Changing a minibinder against a UPF0178 protein

The target was the UPF0178 protein GCM10010918_06670 from Bacillales.

Target sequence: MQVSKPTIVVDGDACPVKTEIAQVARAYETPVLMVSSYDHRLEAQPGVRVIQVDSSDQSVDLYIVNHIVKGDIVITQDFGLACIAIGKGAVVLSNRGETYSDANIDYLMERRHESAKKRRGGGKTKGPKAMTQDDRDRFQQKLTKVLRNLQEKEDI

Starting binder sequence: QSELVRELKKIIKRFLRVLKSYGIDSEDLKKFLKKILKYFEKMSSEEKSEFLKKFRKEFRKLKRILKKLNQ

This is the structural model for those sequences.
Amino acid sequence: MQVSKPTIVVDGDACPVKTEIAQVARAYETPVLMVSSYDHRLEAQPGVRVIQVDSSDQSVDLYIVNHIVKGDIVITQDFGLACIAIGKGAVVLSNRGETYSDANIDYLMERRHESAKKRRGGGKTKGPKAMTQDDRDRFQQKLTKVLRNLQEKEDI
Amino acid sequence: QSELVRELKKIIKRFLRVLKSYGIDSEDLKKFLKKILKYFEKMSSEEKSEFLKKFRKEFRKLKRILKKLNQ
């Protein structure tokens, strides 16, 4: 029996890279399921199914846990959801494309080693850091690598 | 600091036990949590305290999710 094509499952309320997900998924013909609460309006896109759940606590997480299967790709910043998804055999990515797998955990946890303080601020600092285009490009590259690796494994 | 490490180990054991009771028993998850523990051991005392507070919150959230699945 052939393993069914994986689905990319997204916590839609918190995800800043929805466009990037849809673009990469379309290129690899990978279905996307975006789950959001009624507080967050999402428009359907080709290849993207939107599921809206009520705004009660954990409704999005509960829906995702109930609908992921082994081999799916889960995109979340929620640690508890990530643990359940890993335990169910999914590949889990952060909103910045970092994998919660063994190979990439060090990037998620060792951010305290950063000691490079800008020598001279430049004078036009900004408030909370938004995602840059470089951040979005890196996310696309990391998600692409995940999808490509899954297709190569299927060919074997 | 060994006290905080011991406390995280206890929470991780409970985490795995609860997940196993719901049919979730995975080597990948065990490896992931072991890496988290190693990273935790390198944190400062202040960082350990903040991480542990956050981890307890995540464990409570996890338990509520799992309880709803069983209904």

All structures and outcomes here were predicted by computer, and none was measured experimentally.

1. The first variant changed K to F at position 54 and L to A at position 69, both in the binder's third helix. K54 had no stable contact, while L69 rested on target L62, V65 and N66. The predicted effect on binding was an improvement, making this the current lead. F54 reached target F79 and R112, probably outweighing the packing that the small alanine gave up, though neither substitution was tried alone.

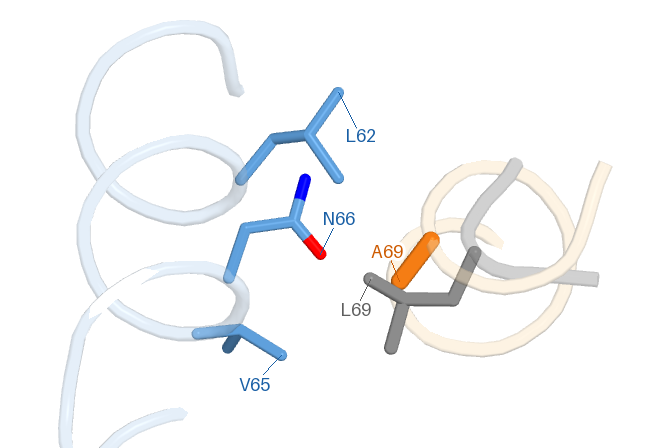
L to A at position 69, with the old side chain gray, the new one orange, and target L62, V65 and N66 blue. These views use one predicted model apiece and draw its polar contacts as dashes; only those that persist from model to model count as bonds in the text.

2. Next came S to L at loop position 26, which touched target G87, and F to E at position 54, which touched target F79 and R112. With these, predicted affinity fell sharply, and the current lead stayed. Neither new residue held a contact, suggesting that lost packing was the cost.

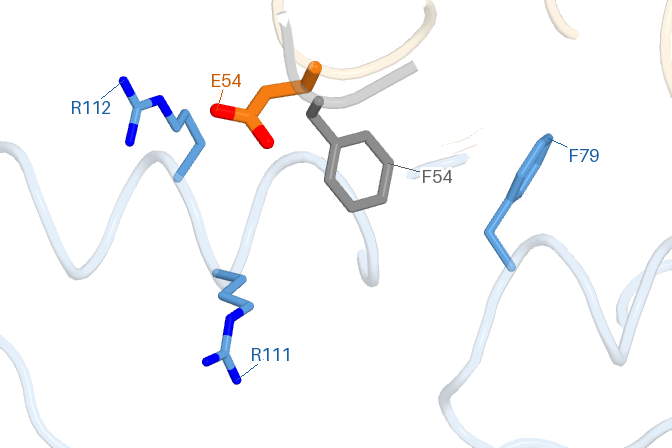
F to E at position 54, with target F79, R111 and R112.

3. D to E at position 28 accompanied E to K at position 50. D28 grazed target I86, and E50 shared a backbone hydrogen bond with target R112. The substitutions hardly altered predicted affinity and were dropped. E28 stayed peripheral, and K50 lost a bond that apparently mattered little.

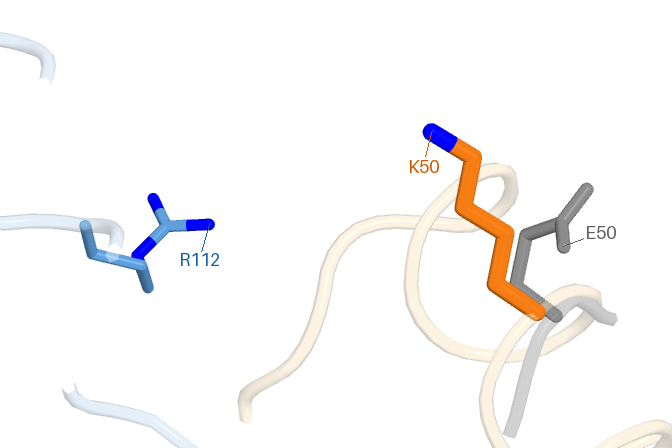
E to K at position 50, with target R112.

4. In the second helix, L to W at position 29 joined F to I at position 32. Together the old residues covered target F79, C83, I86, G87 and Y100. When both were applied, predicted binding went far down, and neither was kept. W29 gained target F79 but left G87, while I32 touched only target I86 and S101. Redistributing bulk probably spoiled the fit to this largely nonpolar patch.

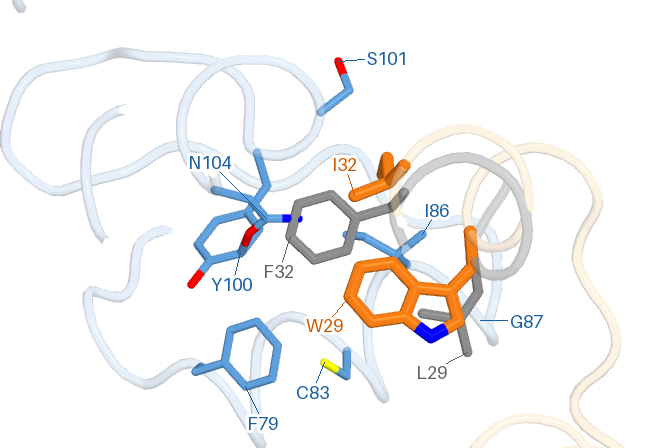
L to W at position 29 and F to I at position 32, with target F79, C83, I86 and Y100.

5. This variant combined L to V at position 33 with E to Y at position 58. L33 brushed target C83, while E58 lay against target F79, near D78, and hydrogen-bonded to the G80 backbone. The predicted effect on binding was a large reduction, so the current lead stood. V33 lost contact, and Y58 bonded to target D78. The ring may have crowded its neighbors, since binder I65 left target I84.

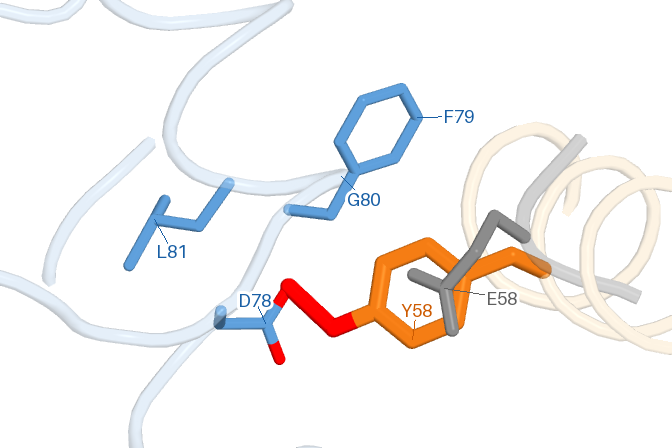
E to Y at position 58, with target D78, F79 and G80.

6. E to T at position 47 came with K to L at position 61. E47 skimmed target H113, and K61 formed a salt bridge with target D78. In a binder carrying both, predicted affinity fell steeply, and they were discarded. T47 gained a hydrogen bond to target H113, but uncharged L61 lost the bridge, plausibly the greater effect.

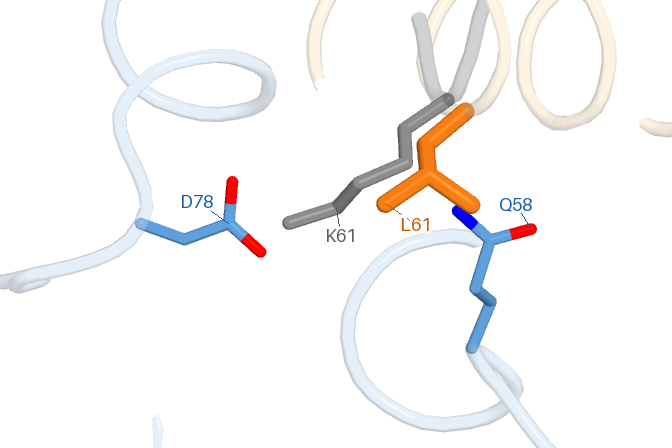
K to L at position 61, with target Q58 and D78.

7. K to L at position 35 was paired with E to Y at position 58. Both old residues bonded to the target backbone, K35 at S101 and D102, and E58 at G80. The pair greatly decreased predicted affinity and was set aside. Those bonds disappeared, although Y58 lay against target D78 and F79. This second setback cast suspicion on the tyrosine without isolating it.

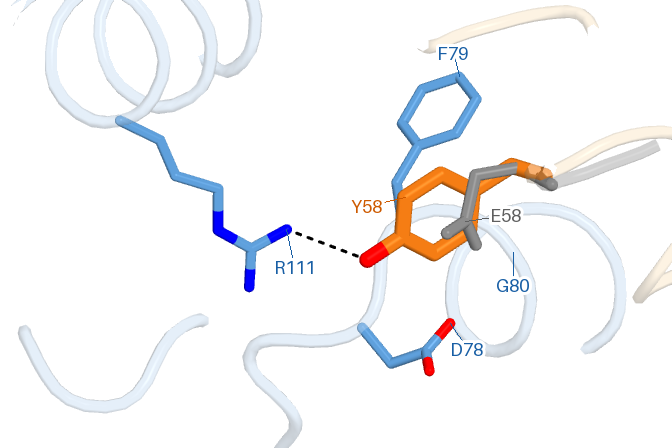
E to Y at position 58, with target D78, F79, G80 and R111.

8. F to S at position 51 and E to Q at position 58 replaced residues resting on target M109 and F79, respectively. With both applied, predicted binding stayed roughly flat, and the current lead remained. S51 made no lasting contact, Q58 still touched target F79, and binder K61 lost its salt bridge. Removing a negative charge near target D78 may have offset the losses.

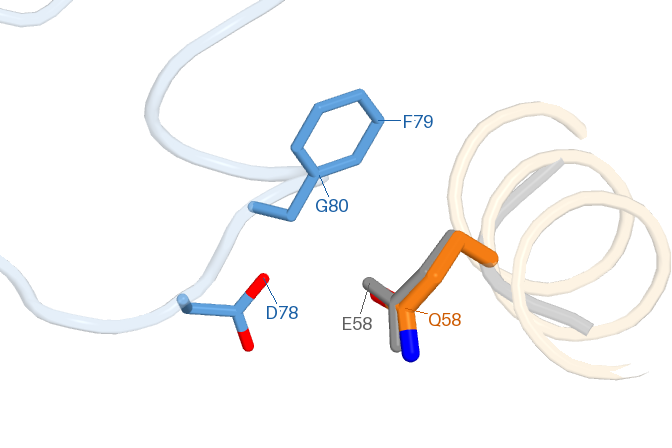
E to Q at position 58, with target D78, F79 and G80.

9. F to I at position 15, in the first helix, accompanied F to Y at position 55. The old rings touched target C83 and F79, respectively. The predicted effect on binding was about neutral, and neither advanced. I15 shifted to target F79, and Y55 added target M109, so packing seemed mainly rearranged.

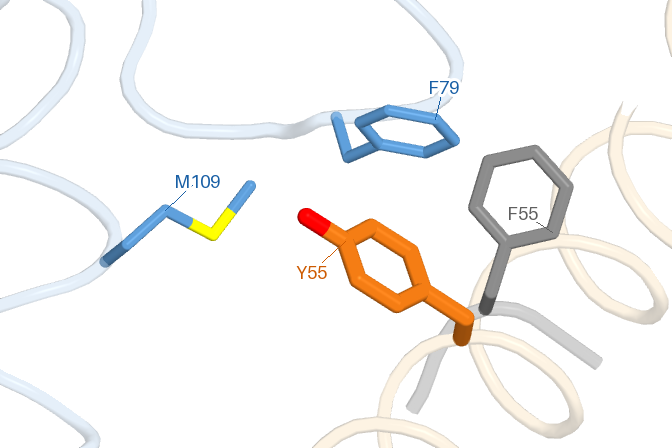
F to Y at position 55, with target F79 and M109.

10. F to Y at position 55 returned with L to K at position 66, replacing residues that touched target F79 and I84, respectively. With this pair, expected affinity fell far below that of the current lead, which stayed. Y55 still met target F79, but K66 lost contact. Since the tyrosine had been tolerated before, putting a charge beside nonpolar target I84 was the likelier cause.

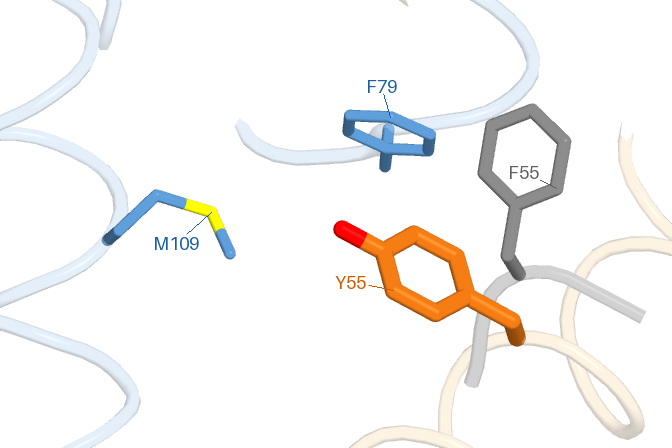
F to Y at position 55, with target F79 and M109.

11. Next were F to L at position 54 and I to V at position 65. F54 touched target F79 and R112, and I65 touched target Q58, D61, V65 and I84. The substitutions decreased predicted affinity and were not retained. L54 lost target F79 and V65 lost target I84, suggesting that the smaller side chains lacked reach.

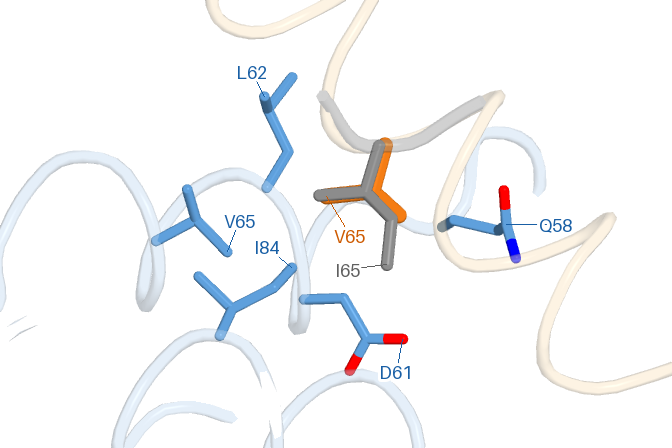
I to V at position 65, with target Q58, D61, V65 and I84.

12. F to Q at position 51 joined R to H at position 64. F51 sat on target M109, and R64 formed a salt bridge with target D57. Once both were applied, computed binding stayed about level, leaving the current lead in place. The new residues only grazed the target, so neither old contact appeared essential.

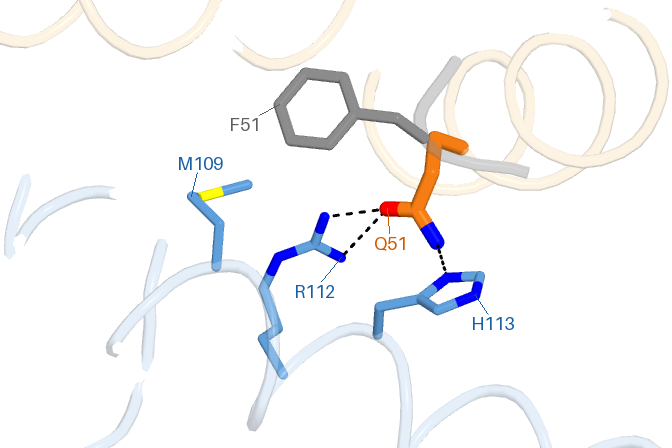
F to Q at position 51, with target M109, R112 and H113.

13. L to K at position 29 came with F to N at position 51. L29 covered target C83, I86 and G87, and F51 met target M109. The predicted effect on binding was a large reduction, and both were dropped. K29 kept only target G87, and N51 made glancing contacts. Position 51 had tolerated polar residues, which pointed to the loss of leucine's hydrophobic packing.

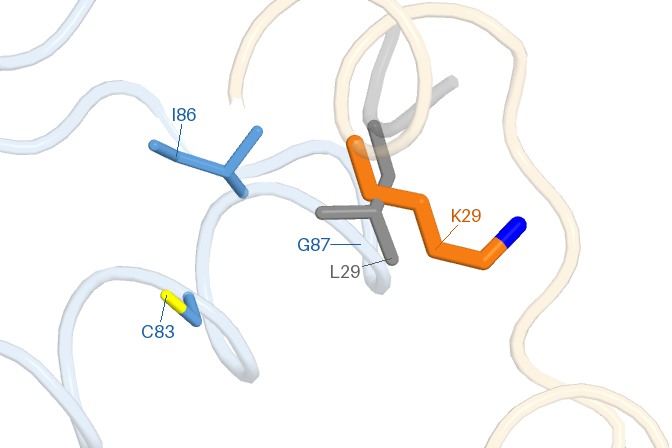
L to K at position 29, with target C83, I86 and G87.

14. This variant made Y to K at position 39 and A to L at position 69. Y39 lay on target I105 and M109, while A69 skimmed target L62, V65 and N66. With both, predicted affinity held about steady, and neither was adopted. K39 formed a salt bridge with target D106 and L69 regained packing, perhaps balanced by contacts lost elsewhere.

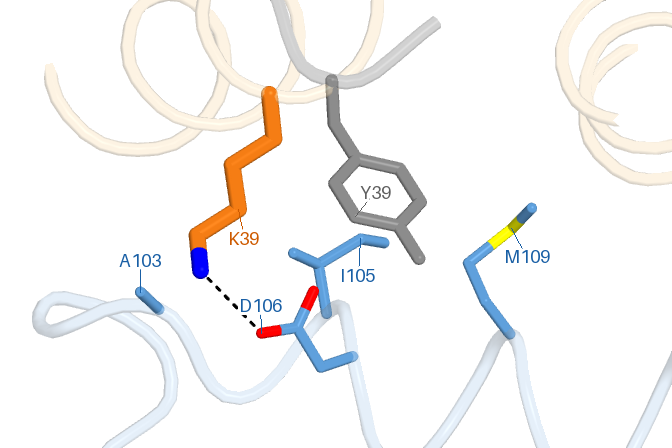
Y to K at position 39, with target I105, D106 and M109.

15. F to E at position 51 accompanied L to Q at position 62. F51 touched target M109, and binder L62 touched target G80 and I84. The pair increased predicted affinity, and this variant became the current lead. E51 formed a salt bridge with target R112, while Q62 kept the packing and hydrogen-bonded to target D61. Either new polar pairing could have supplied the gain.

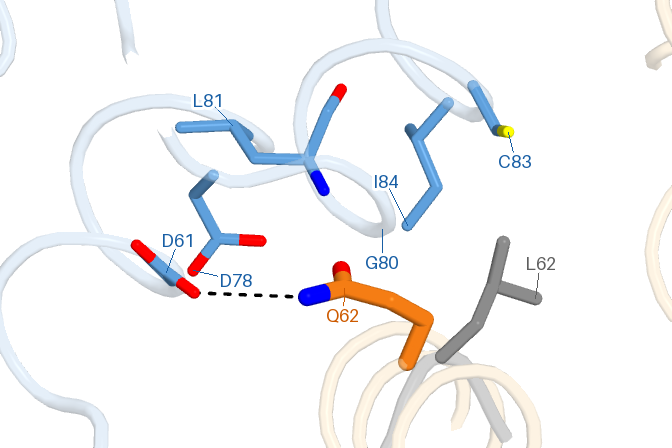
L to Q at position 62, with target D61, G80 and I84.

16. F to I at position 59 was tried with K to E at position 61. F59 touched target F79, and K61 bridged target D61 and D78. With these applied, predicted binding went down, so the current lead stayed. I59 lost contact and E61 merely rested on target Q58. Placing an acid near the target's aspartates probably turned attraction into repulsion.

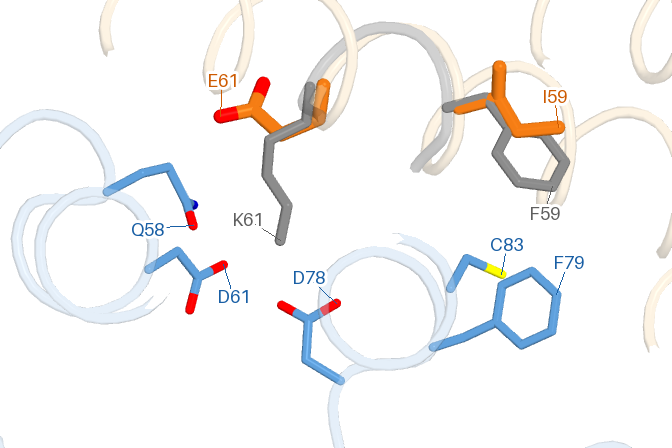
F to I at position 59 and K to E at position 61, with target Q58, D61, D78 and F79.

17. K to A at position 35 joined E to N at position 58. K35 now lay against target D102 and I105, and E58 bonded to the target's G80 backbone near D78. The predicted effect on binding was an improvement, and both entered the current lead. A35 preserved the packing, while N58 kept the backbone bond and added one to target D78. Trading repulsion for a hydrogen bond likely helped, though alanine may have contributed.

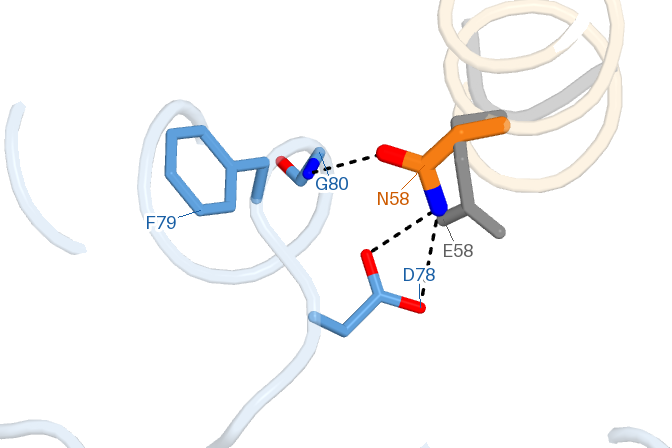
E to N at position 58, with target D78, F79 and G80.

18. F to L at position 59 came with Q to I at position 62. F59 now touched target G80 and C83, and Q62 hydrogen-bonded to target D61 and D78. The substitutions decreased predicted affinity and were discarded. L59 lost contact, and I62 met target G80 and I84 without those hydrogen bonds. Either loss could have explained the decline.

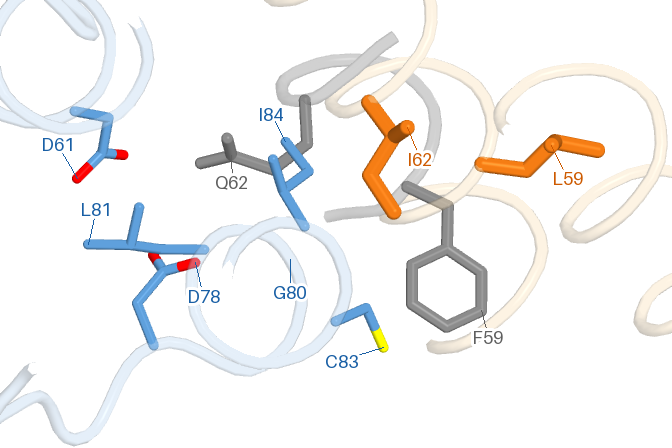
F to L at position 59 and Q to I at position 62, with target D61, D78, G80 and C83.

The best design was variant 17, predicted to bind far better than the start. It carried A35, E51, F54, N58, Q62 and A69.

Final binder sequence: QSELVRELKKIIKRFLRVLKSYGIDSEDLKKFLKAILKYFEKMSSEEKSEELKFFRKNFRKQKRILKKANQ

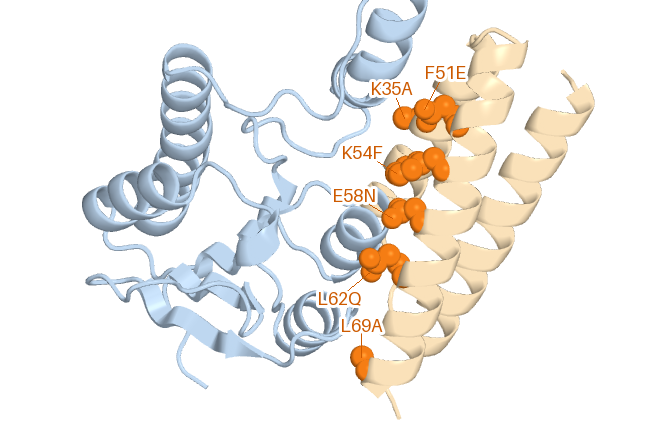
The final complex, with the target pale blue, the binder pale orange and the substituted side chains as orange spheres.

Against this target, the predictions favored a hydrophobic face over target F79, C83, I84 and I86. Binder L29 and F32 carried much of it, supported by large nonpolar residues at positions 54, 59, 65 and 66. Beside that face, target D61 and D78 favored a positive charge at binder position 61 and neutral amides at 58 and 62, while target R112 suited an acid at the otherwise tolerant position 51.

Because substitutions came in pairs, these preferences remain inferences. The predictions argued against shrinking or charging the main hydrophobic residues, putting tryptophan at position 29 or tyrosine at 58, and giving up the lysine at 61.